One arginine stood out in the site: projecting from a helix of the target, it was met by a tyrosine and two aspartates of the binder. The target was a PadR family transcriptional regulator from a Gemmatimonadota bacterium, and the binder was a helical miniprotein of 85 residues. Every complex here was modelled, and every binding outcome was predicted rather than measured.

The target sequence: MSALDVESFLPLHPHSFRILVALREEEQHGYALVKALEADPGVARKIMPANLYRRIRTLHEQRLIEETDERPDPALDDQRRRYFTVTPLGEAVARAEAMRLKSLVDQAADLLSPRA

The starting binder: GPLTEKEKEKVYTLFLLFVIVLSKGGDPKKLAKLFKIYKKFSKKQQQLAIDFVQDYIDDADEDDDPEFMKLVRELLPTLQKIYNQ

A model of the two together, with the target as the first chain:
């Protein structure tokens, strides 16, 4: 699957792509991802946490992300946080999706320009 | 008043753990620990948790694992029972 089929994962769900982008910078826990995506200026509609968690589960099942650690958090009393990071396959898929999206934008480049 | 961001974070952090545990088949010992935390939540937090599970069920994806979704649907009556105590 991995080496031959990066394009078989495309197109990604928009929230899945955003999760991969966020996790490329550093591992993050699930609530941090909710907050990061809520702050994204390109999001026209609030993302429901249940929807985001469904995307996390799908990405994990596809082996595009993996759990790294489970850490105590003093701010959450006796709860622990589950952290995630992008796998090498997830990195390759995220790059391919970024290129796909760029190609689509390039094909519509005149929509970005004033009329001459 | 409305739930604070920290109170919401506790609910969502717990429910990611529920999702992970159910994805691995729903170990009863691990579920019991998660329910123990849920029981300590305020009524408003428990309502948010119930809303989360309902949203997860309502937003079902055709790609969802049927066995996983069965376990998710089974959470709801237990959460409601505890909420009503």
């Amino acid at each position: 699957m991995s080496a031959l089929d990066v394009e078989s994962f495309l197109p990604l769900h928009p929230h899945s792509f955003r999760i991969l982008v966020a996790l490329r910078e550093e591992e993050q826990h699930g609530y941090a991802l909710v907050k990061a995506l809520e702050a994204d200026p390109g999001v026209a509609r609030k993302i429901m946490p249940a929807n985001l968690y469904r995307r996390i589960r799908t990405l994990h099942e596809q082996r595009l992300i993996e759990e790294t650690d489970e850490r105590p958090d003093p701010a959450l009393d006796d709860q622990r946080r589950r952290y995630f990071t992008v796998t090498p396959l997830g990195e390759a898929v995220a790059r391919a999706e970024a290129m796909r999206l760029k190609s689509l934008v390039d094909q519509a480049a005149d929509l970005l320009s004033p009329r001459a | 008043g409305p739930l604070t961001e920290k109170e919401k974070e506790k609910v969502y952090t717990l429910f990611l753990l529920f999702v992970i545990v159910l994805s691995k088949g729903g170990d009863p010992k691990k579920l019991a620990k998660l329910f123990k935390i849920y029981k300590k939540f305020s009524k408003k937090q428990q309502q948010l948790a119930i809303d989360f599970v309902q949203d997860y069920i309502d937003d079902a994806d055709e790609d969802d694992d049927p066995e996983f979704m069965k376990l998710v649907r089974e959470l709801l009556p237990t959460l409601q029972k505890i909420y009503n105590q």

That arginine was Arg54, and it shared its helix with Tyr53 and Arg57. The binder's third helix lay against this part of the target, while its long first helix ran from the target's Tyr31 to the strand carrying Arg82 and Phe84. Each step changed the incumbent, meaning the best binder so far, and was judged against it.

## Step 1: Tyr56

The predicted effect on affinity of changing tyrosine 56 to leucine was detrimental. On the binder's third helix, the tyrosine had rested against the target's Ala50, Tyr53 and Arg54, with a backbone hydrogen bond to Arg54. The leucine variant could not be placed reliably on the target, so its contacts were unknown. Plausibly, a branched side chain could not substitute for a broad, flat ring.

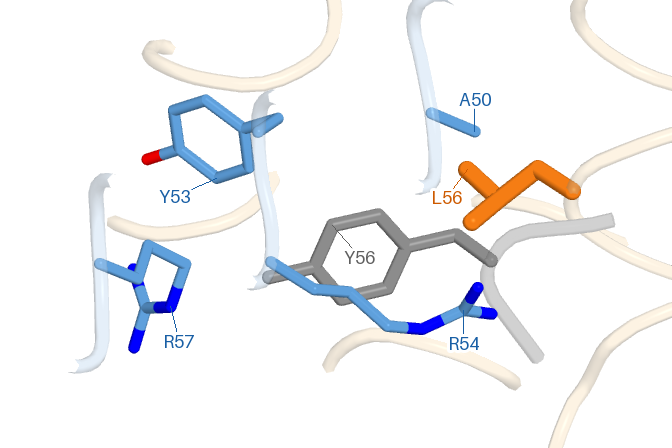
Tyrosine 56 to leucine, with the old side chain in gray, the new in orange, and target Ala50, Tyr53, Arg54 and Arg57 in blue. Throughout, dashed lines are the polar contacts of just the one model drawn; the text follows the consensus of the predictions, so the two can differ.

## Step 2: Lys6 and Glu9

In the variant taking lysine 6 to leucine and glutamate 9 to tryptophan, predicted recognition of the target was poorer than in the incumbent. Early in the first helix, Lys6 had hydrogen bonded to the backbone of the target's Ala75, and Glu9 had formed a salt bridge with its Arg81. Neither replacement could supply those interactions, but no trustworthy arrangement of the complex emerged, and the blame could not be divided.

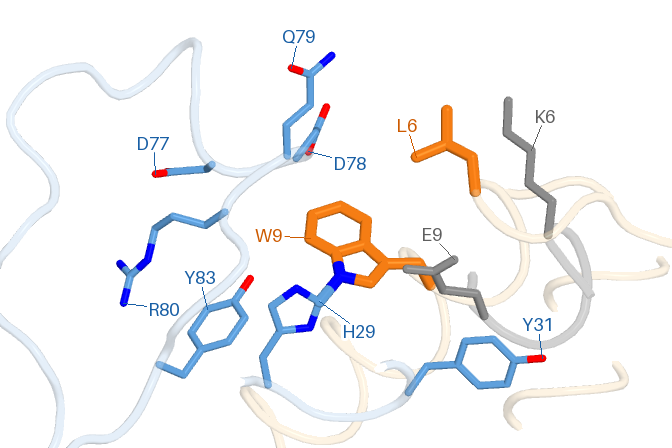
Lysine 6 to leucine and glutamate 9 to tryptophan, with target residues including Tyr31, Asp77 and Gln79.

## Step 3: Ile20

When isoleucine 20 was changed to methionine, modelled binding went up. From the first helix, the isoleucine had touched the target's Arg82, whereas the methionine reached His60, Glu67 and Phe84. Its longer, flexible, unbranched chain probably fitted better where the target's helix met its strands. This variant became the incumbent.

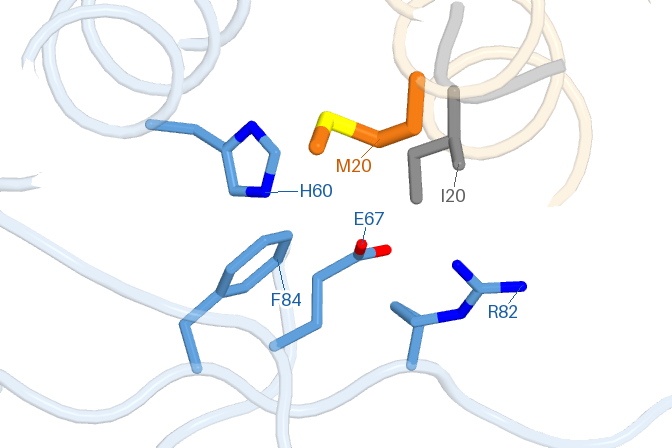
Isoleucine 20 to methionine, with target His60, Glu67, Arg82 and Phe84.

## Step 4: Lys6 and Glu9

In terms of predicted binding, lysine 6 to glutamate with glutamate 9 to aspartate was a setback. Position 6 gave up a glancing contact with the target's Ala75. The aspartate kept both the packing against target Tyr31 and the salt bridge to Arg81, which also gained a hydrogen bond from binder Thr13. With so little lost, the contacts did not explain the decline.

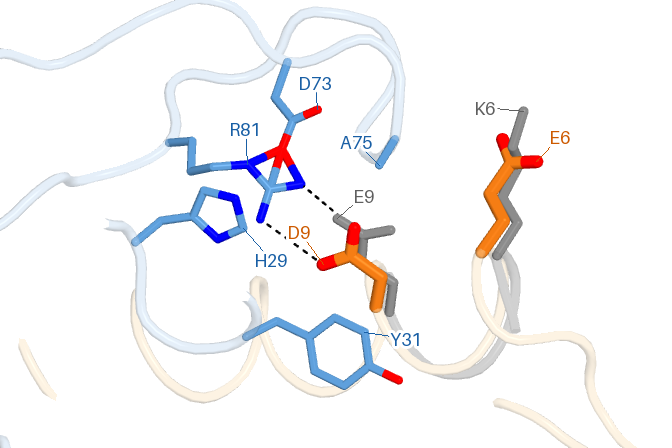
Lysine 6 to glutamate and glutamate 9 to aspartate, near target Tyr31, Ala75 and Arg81.

## Step 5: Leu14 and Phe68

The mutant combining leucine 14 to asparagine with phenylalanine 68 to glutamate was expected to bind less avidly than the incumbent. Asn14 gained a hydrogen bond to the target's Gln79, and position 68, on the fourth helix, traded packing against target Arg57 for a salt bridge. Meanwhile, binder Tyr12 lost its backbone hydrogen bond to target Tyr53. New polar pairs may not have repaid the cost of shedding water, though neither change was tested alone.

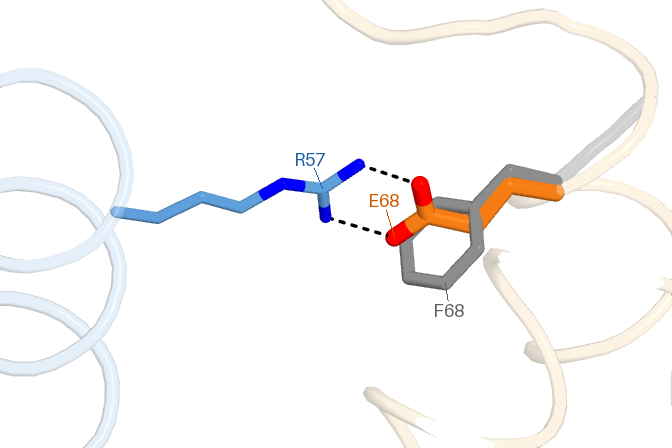
Phenylalanine 68 to glutamate beside target Arg57, with the old binder laid onto the new pose.

## Step 6: Leu17

The computed effect on affinity of leucine 17 to aspartate was beneficial. This first-helix leucine had leaned on the target's Arg82, and the aspartate formed a salt bridge with it. Binder Leu16 and Met20 now also packed against that arginine, although Lys24 lost its bridge to target Glu67. A negative charge apparently suited the arginine's tip while hydrophobic neighbours supplied the packing. Asp17 joined Met20 in the incumbent.

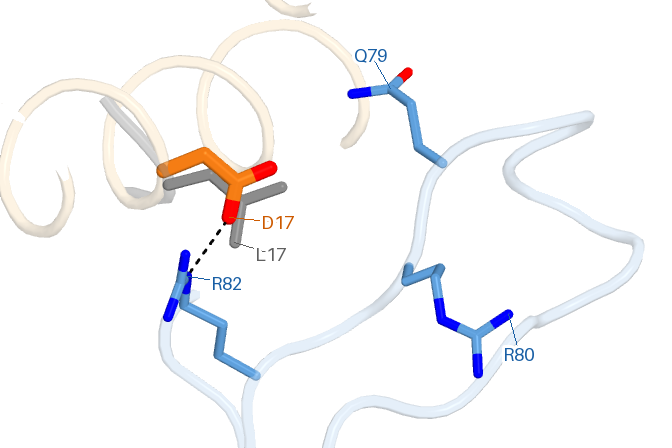
Leucine 17 to aspartate, with target Gln79, Arg80 and Arg82.

## Step 7: Glu9

In the glutamate 9 to threonine variant, predicted recognition was about equal to the incumbent's. Threonine still lay against the target's Tyr31 and Leu76 but gave up the salt bridge with Arg81. Either that bridge contributed little, or shifts elsewhere, such as binder Thr13 meeting target Leu76, made up for it. The incumbent kept its glutamate.

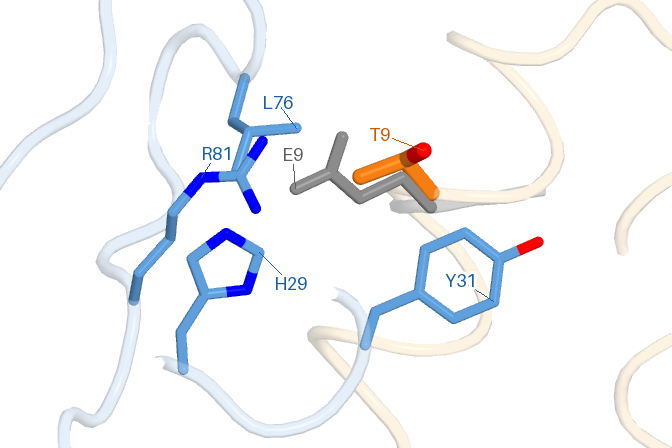
Glutamate 9 to threonine, with target His29, Tyr31, Leu76 and Arg81.

## Step 8: Ser23 and Phe41

When serine 23 to phenylalanine and phenylalanine 41 to valine were applied together, modelled binding fell sharply. The first-helix serine had hydrogen bonded to the target's Arg57; the new ring pressed against Arg57 and Glu61 without that bond. In a loop, position 41 lost a faint contact with target Gln79. Binder Phe52 also came away from target Ala50 and Tyr53, suggesting that the pair had disturbed how the binder sat, though their separate roles stayed unknown.

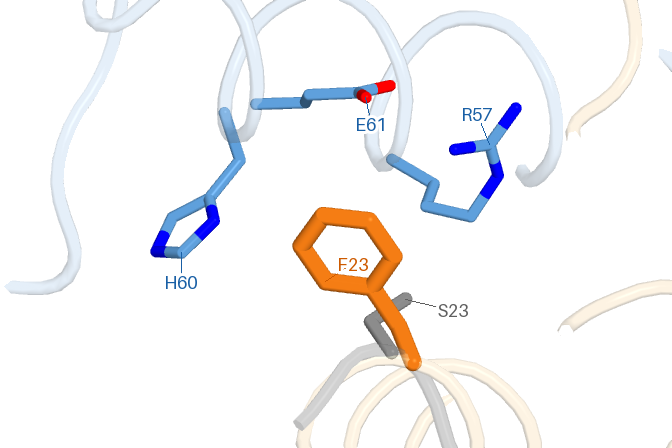
Serine 23 to phenylalanine, with target Arg57, His60 and Glu61.

## Step 9: Ala60

For predicted binding, alanine 60 to glycine was neither a clear gain nor a clear loss. This loop position only grazed the target's Arg54, with or without its methyl group, so there was probably little to lose. The change was not kept.

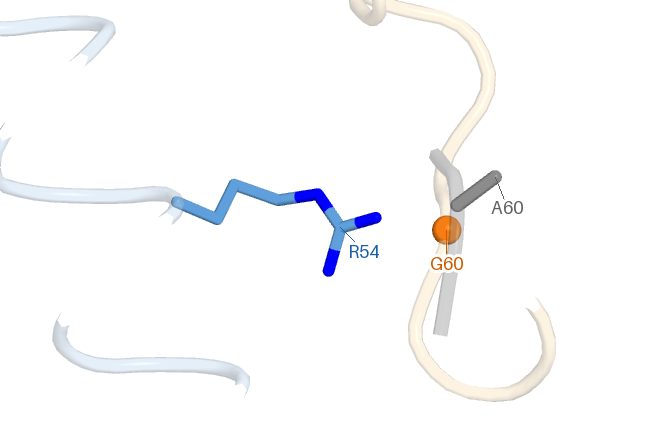
Alanine 60 to glycine, beside target Arg54.

## Step 10: Asp17 and Asp59

The mutant carrying aspartate 17 to tyrosine and aspartate 59 to phenylalanine was predicted to hold the target less tightly than the incumbent. Tyr17 hydrogen bonded to target Glu70 and lay against Arg80 and Arg82, while Phe59, on the third helix, found target Met48. Gone were the aspartates' salt bridges to Arg82 and Arg54, and a hydrogen bond to target Asn51. Across the pair, added packing seemed a poor exchange for matched charges.

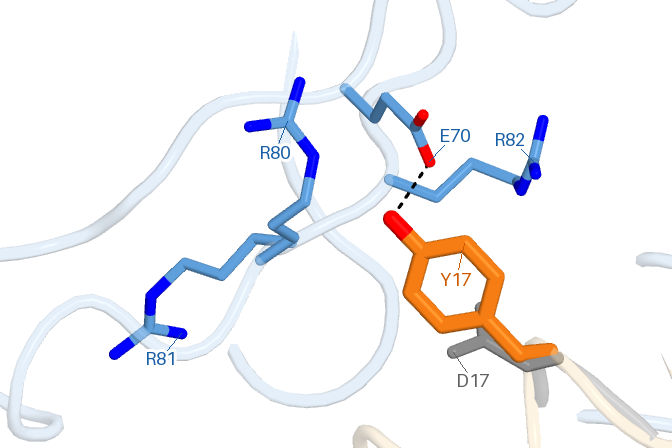
Aspartate 17 to tyrosine, with target Glu70, Arg80, Arg81 and Arg82.

## Step 11: Ala60

Essentially no effect on affinity was expected from alanine 60 to threonine. The alanine had only skimmed the target's Arg54, and the threonine made no lasting contact. Like the glycine result, this pointed to a tolerant position at the edge of the interface. Alanine stayed.

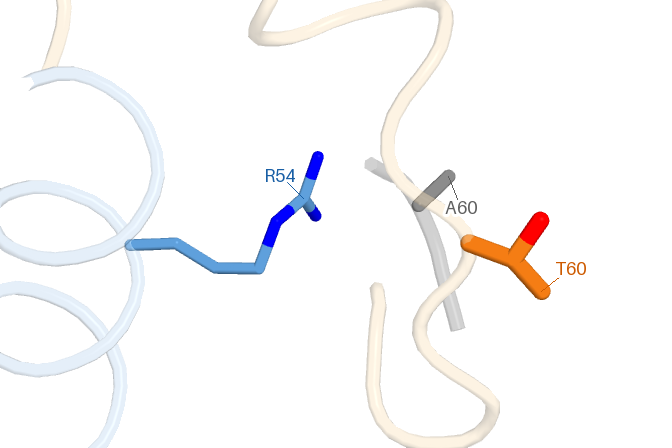
Alanine 60 to threonine, with target Arg54.

## Step 12: Tyr56

In the tyrosine 56 to glutamate variant, computed recognition was far poorer than in the incumbent. The glutamate kept the backbone hydrogen bond and formed salt bridges with the target's Arg54 and Arg57, yet the ring's packing against Ala50, Tyr53 and Arg54 vanished. Binder Phe52 also lost touch with Ala50. Taken with the leucine result, this suggested that the patch needed an aromatic surface, even with positive charges close by.

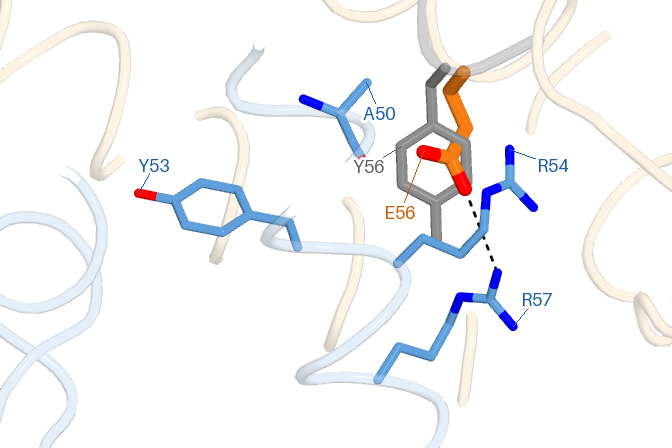
Tyrosine 56 to glutamate, with target Ala50, Tyr53, Arg54 and Arg57.

## Step 13: Phe15 and Asp65

With phenylalanine 15 to methionine and aspartate 65 to proline applied, predicted binding rose. Position 15, on the first helix, just brushed the target's Tyr53 before and after. In the loop ahead of the fourth helix, proline replaced a salt bridge to target Arg57 with packing against it. Proline restricts the backbone and may have steadied that loop, but neither change could be credited alone. Both passed into the incumbent.

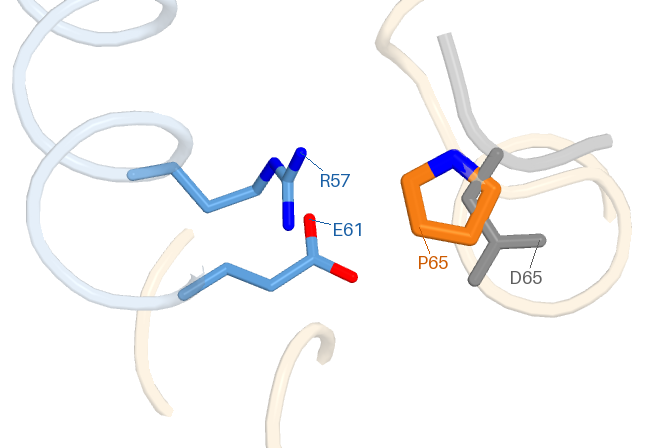
Aspartate 65 to proline, with target Arg57 and Glu61.

## Step 14: Tyr56

In terms of modelled binding, tyrosine 56 to phenylalanine was roughly a draw. Phenylalanine preserved the contacts with the target's Ala50 and Arg54, including the backbone hydrogen bond. The hydroxyl therefore looked dispensable, and the ring, which leucine and glutamate both lacked, looked like the useful part. The incumbent retained tyrosine.

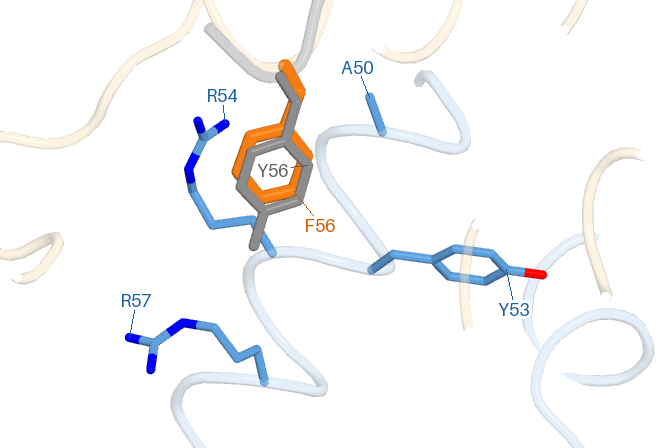
Tyrosine 56 to phenylalanine, with target Ala50, Tyr53, Arg54 and Arg57.

## Step 15: Phe52 and Asp61

The mutant with phenylalanine 52 to valine and aspartate 61 to glutamine was expected to bind less avidly than the incumbent. On the third helix, Phe52 had covered the target's Pro49, Ala50 and Tyr53; the smaller valine reached only Ala50. In the following loop, Gln61 touched target Arg54 but lacked the aspartate's salt bridge to Arg55. Lost hydrophobic cover, lost charge pairing or both could have been responsible.

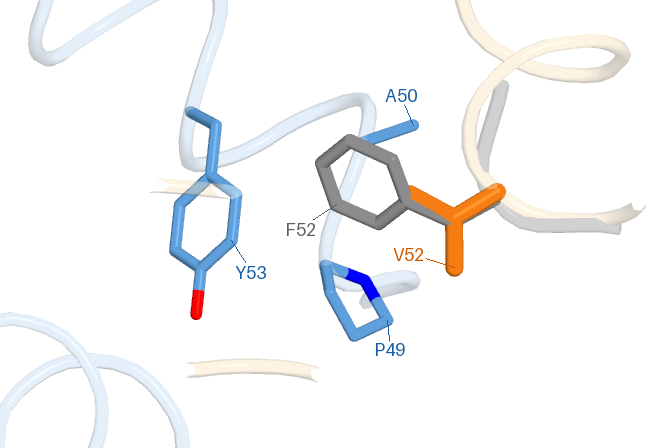
Phenylalanine 52 to valine, with target Pro49, Ala50 and Tyr53.

## Step 16: Tyr56 and Asp59

The predicted effect on affinity of tyrosine 56 to phenylalanine with aspartate 59 to glycine was negligible. The ring again held its contacts. Glycine surrendered the hydrogen bond to the target's Asn51 and the salt bridge to Arg54, but kept the backbone hydrogen bond to that arginine. Since Phe56 alone had been neutral, the Asp59 side chain appeared to add little. Neither change was carried forward.

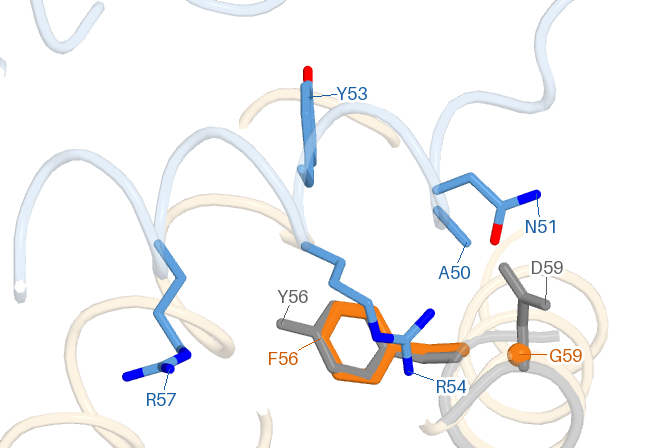
Tyrosine 56 to phenylalanine and aspartate 59 to glycine, near target Ala50, Asn51 and Arg54.

## Step 17: Glu5 and Ile37

In the variant taking glutamate 5 to proline and isoleucine 37 to alanine, modelled recognition about matched the incumbent's. Position 5, early in the first helix, lost a hydrogen bond to the target's Tyr31 and a salt bridge to Lys35. Position 37, on the second helix, let go of target Gln79. These contacts were perhaps peripheral, or offset by a new bridge from binder Lys6 to target Asp77. The incumbent stood.

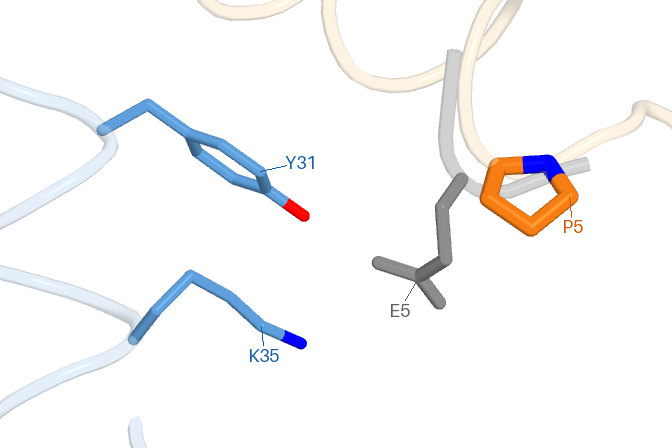
Glutamate 5 to proline, with target Tyr31 and Lys35.

## Step 18: Met20

When methionine 20 was changed to tyrosine, computed binding went down. Methionine had nestled among the target's His60, Arg82 and Phe84, while tyrosine kept only Arg82, and binder Lys24 lost its bridge to target Glu67. Like the original isoleucine, the rigid ring seemed unable to follow a surface that methionine could.

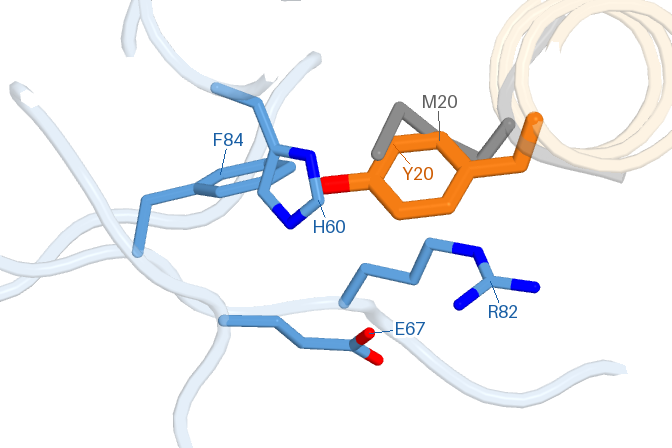
Methionine 20 to tyrosine, with target His60, Glu67, Arg82 and Phe84.

## Step 19: Glu5

For predicted binding, glutamate 5 to arginine was neither an evident gain nor a loss. The arginine gave up the bonds to the target's Tyr31 and Lys35 and put a positive charge near that lysine. Tolerance of a reversed charge suggested that this position mattered little, perhaps because water screened it. The change was not adopted.

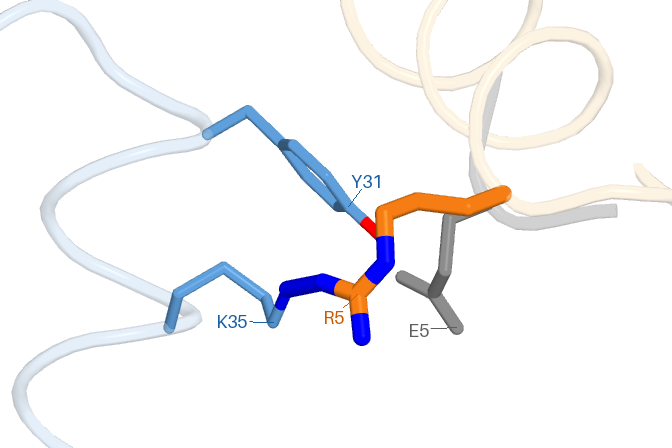
Glutamate 5 to arginine, with target Tyr31 and Lys35.

## What the target wanted

The best design overall was the incumbent from step 13, predicted to bind far better than the start. It carried isoleucine 20 to methionine, leucine 17 to aspartate, phenylalanine 15 to methionine and aspartate 65 to proline.

Its sequence: GPLTEKEKEKVYTLMLDFVMVLSKGGDPKKLAKLFKIYKKFSKKQQQLAIDFVQDYIDDADEDDPPEFMKLVRELLPTLQKIYNQ

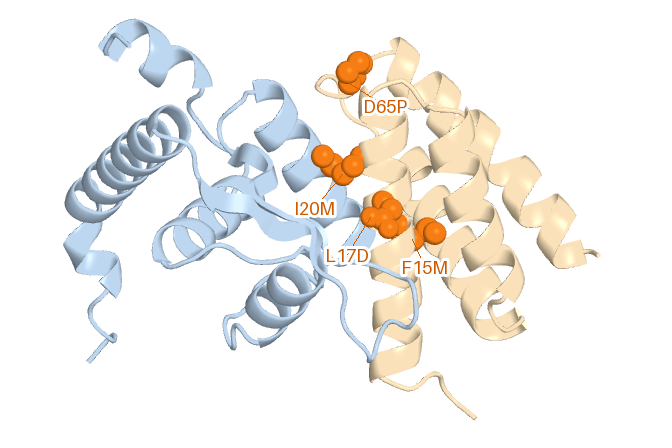
The whole final complex, with the target in pale blue, the binder in pale orange and the side chains that differ from the start as orange spheres.

The clearest preferences came from single changes. The predictions favored an aromatic ring, tyrosine or phenylalanine, at binder position 56 against the target's Ala50 and Arg54; a flexible methionine at 20, reaching toward His60 and Phe84; and an aspartate at 17, paired with Arg82. On the weaker evidence of paired changes, they favored Met15 together with Pro65, and keeping the binder's aromatic Phe52 and Phe68, small Ser23 and acidic Asp61. Tyr12 and Leu16 also lay against the target's Tyr53, but were never varied.

Binder positions 5, 37 and 60 appeared forgiving, as did threonine at 9 and glycine at 59. The predictions argued against removing the ring at 56, against isoleucine or tyrosine at 20 and, less certainly, against bulk at 23. On this arginine-rich target, they favored an acid where neighbouring side chains could supply the packing, and disfavored designs that gave up a well-seated aromatic ring for a salt bridge.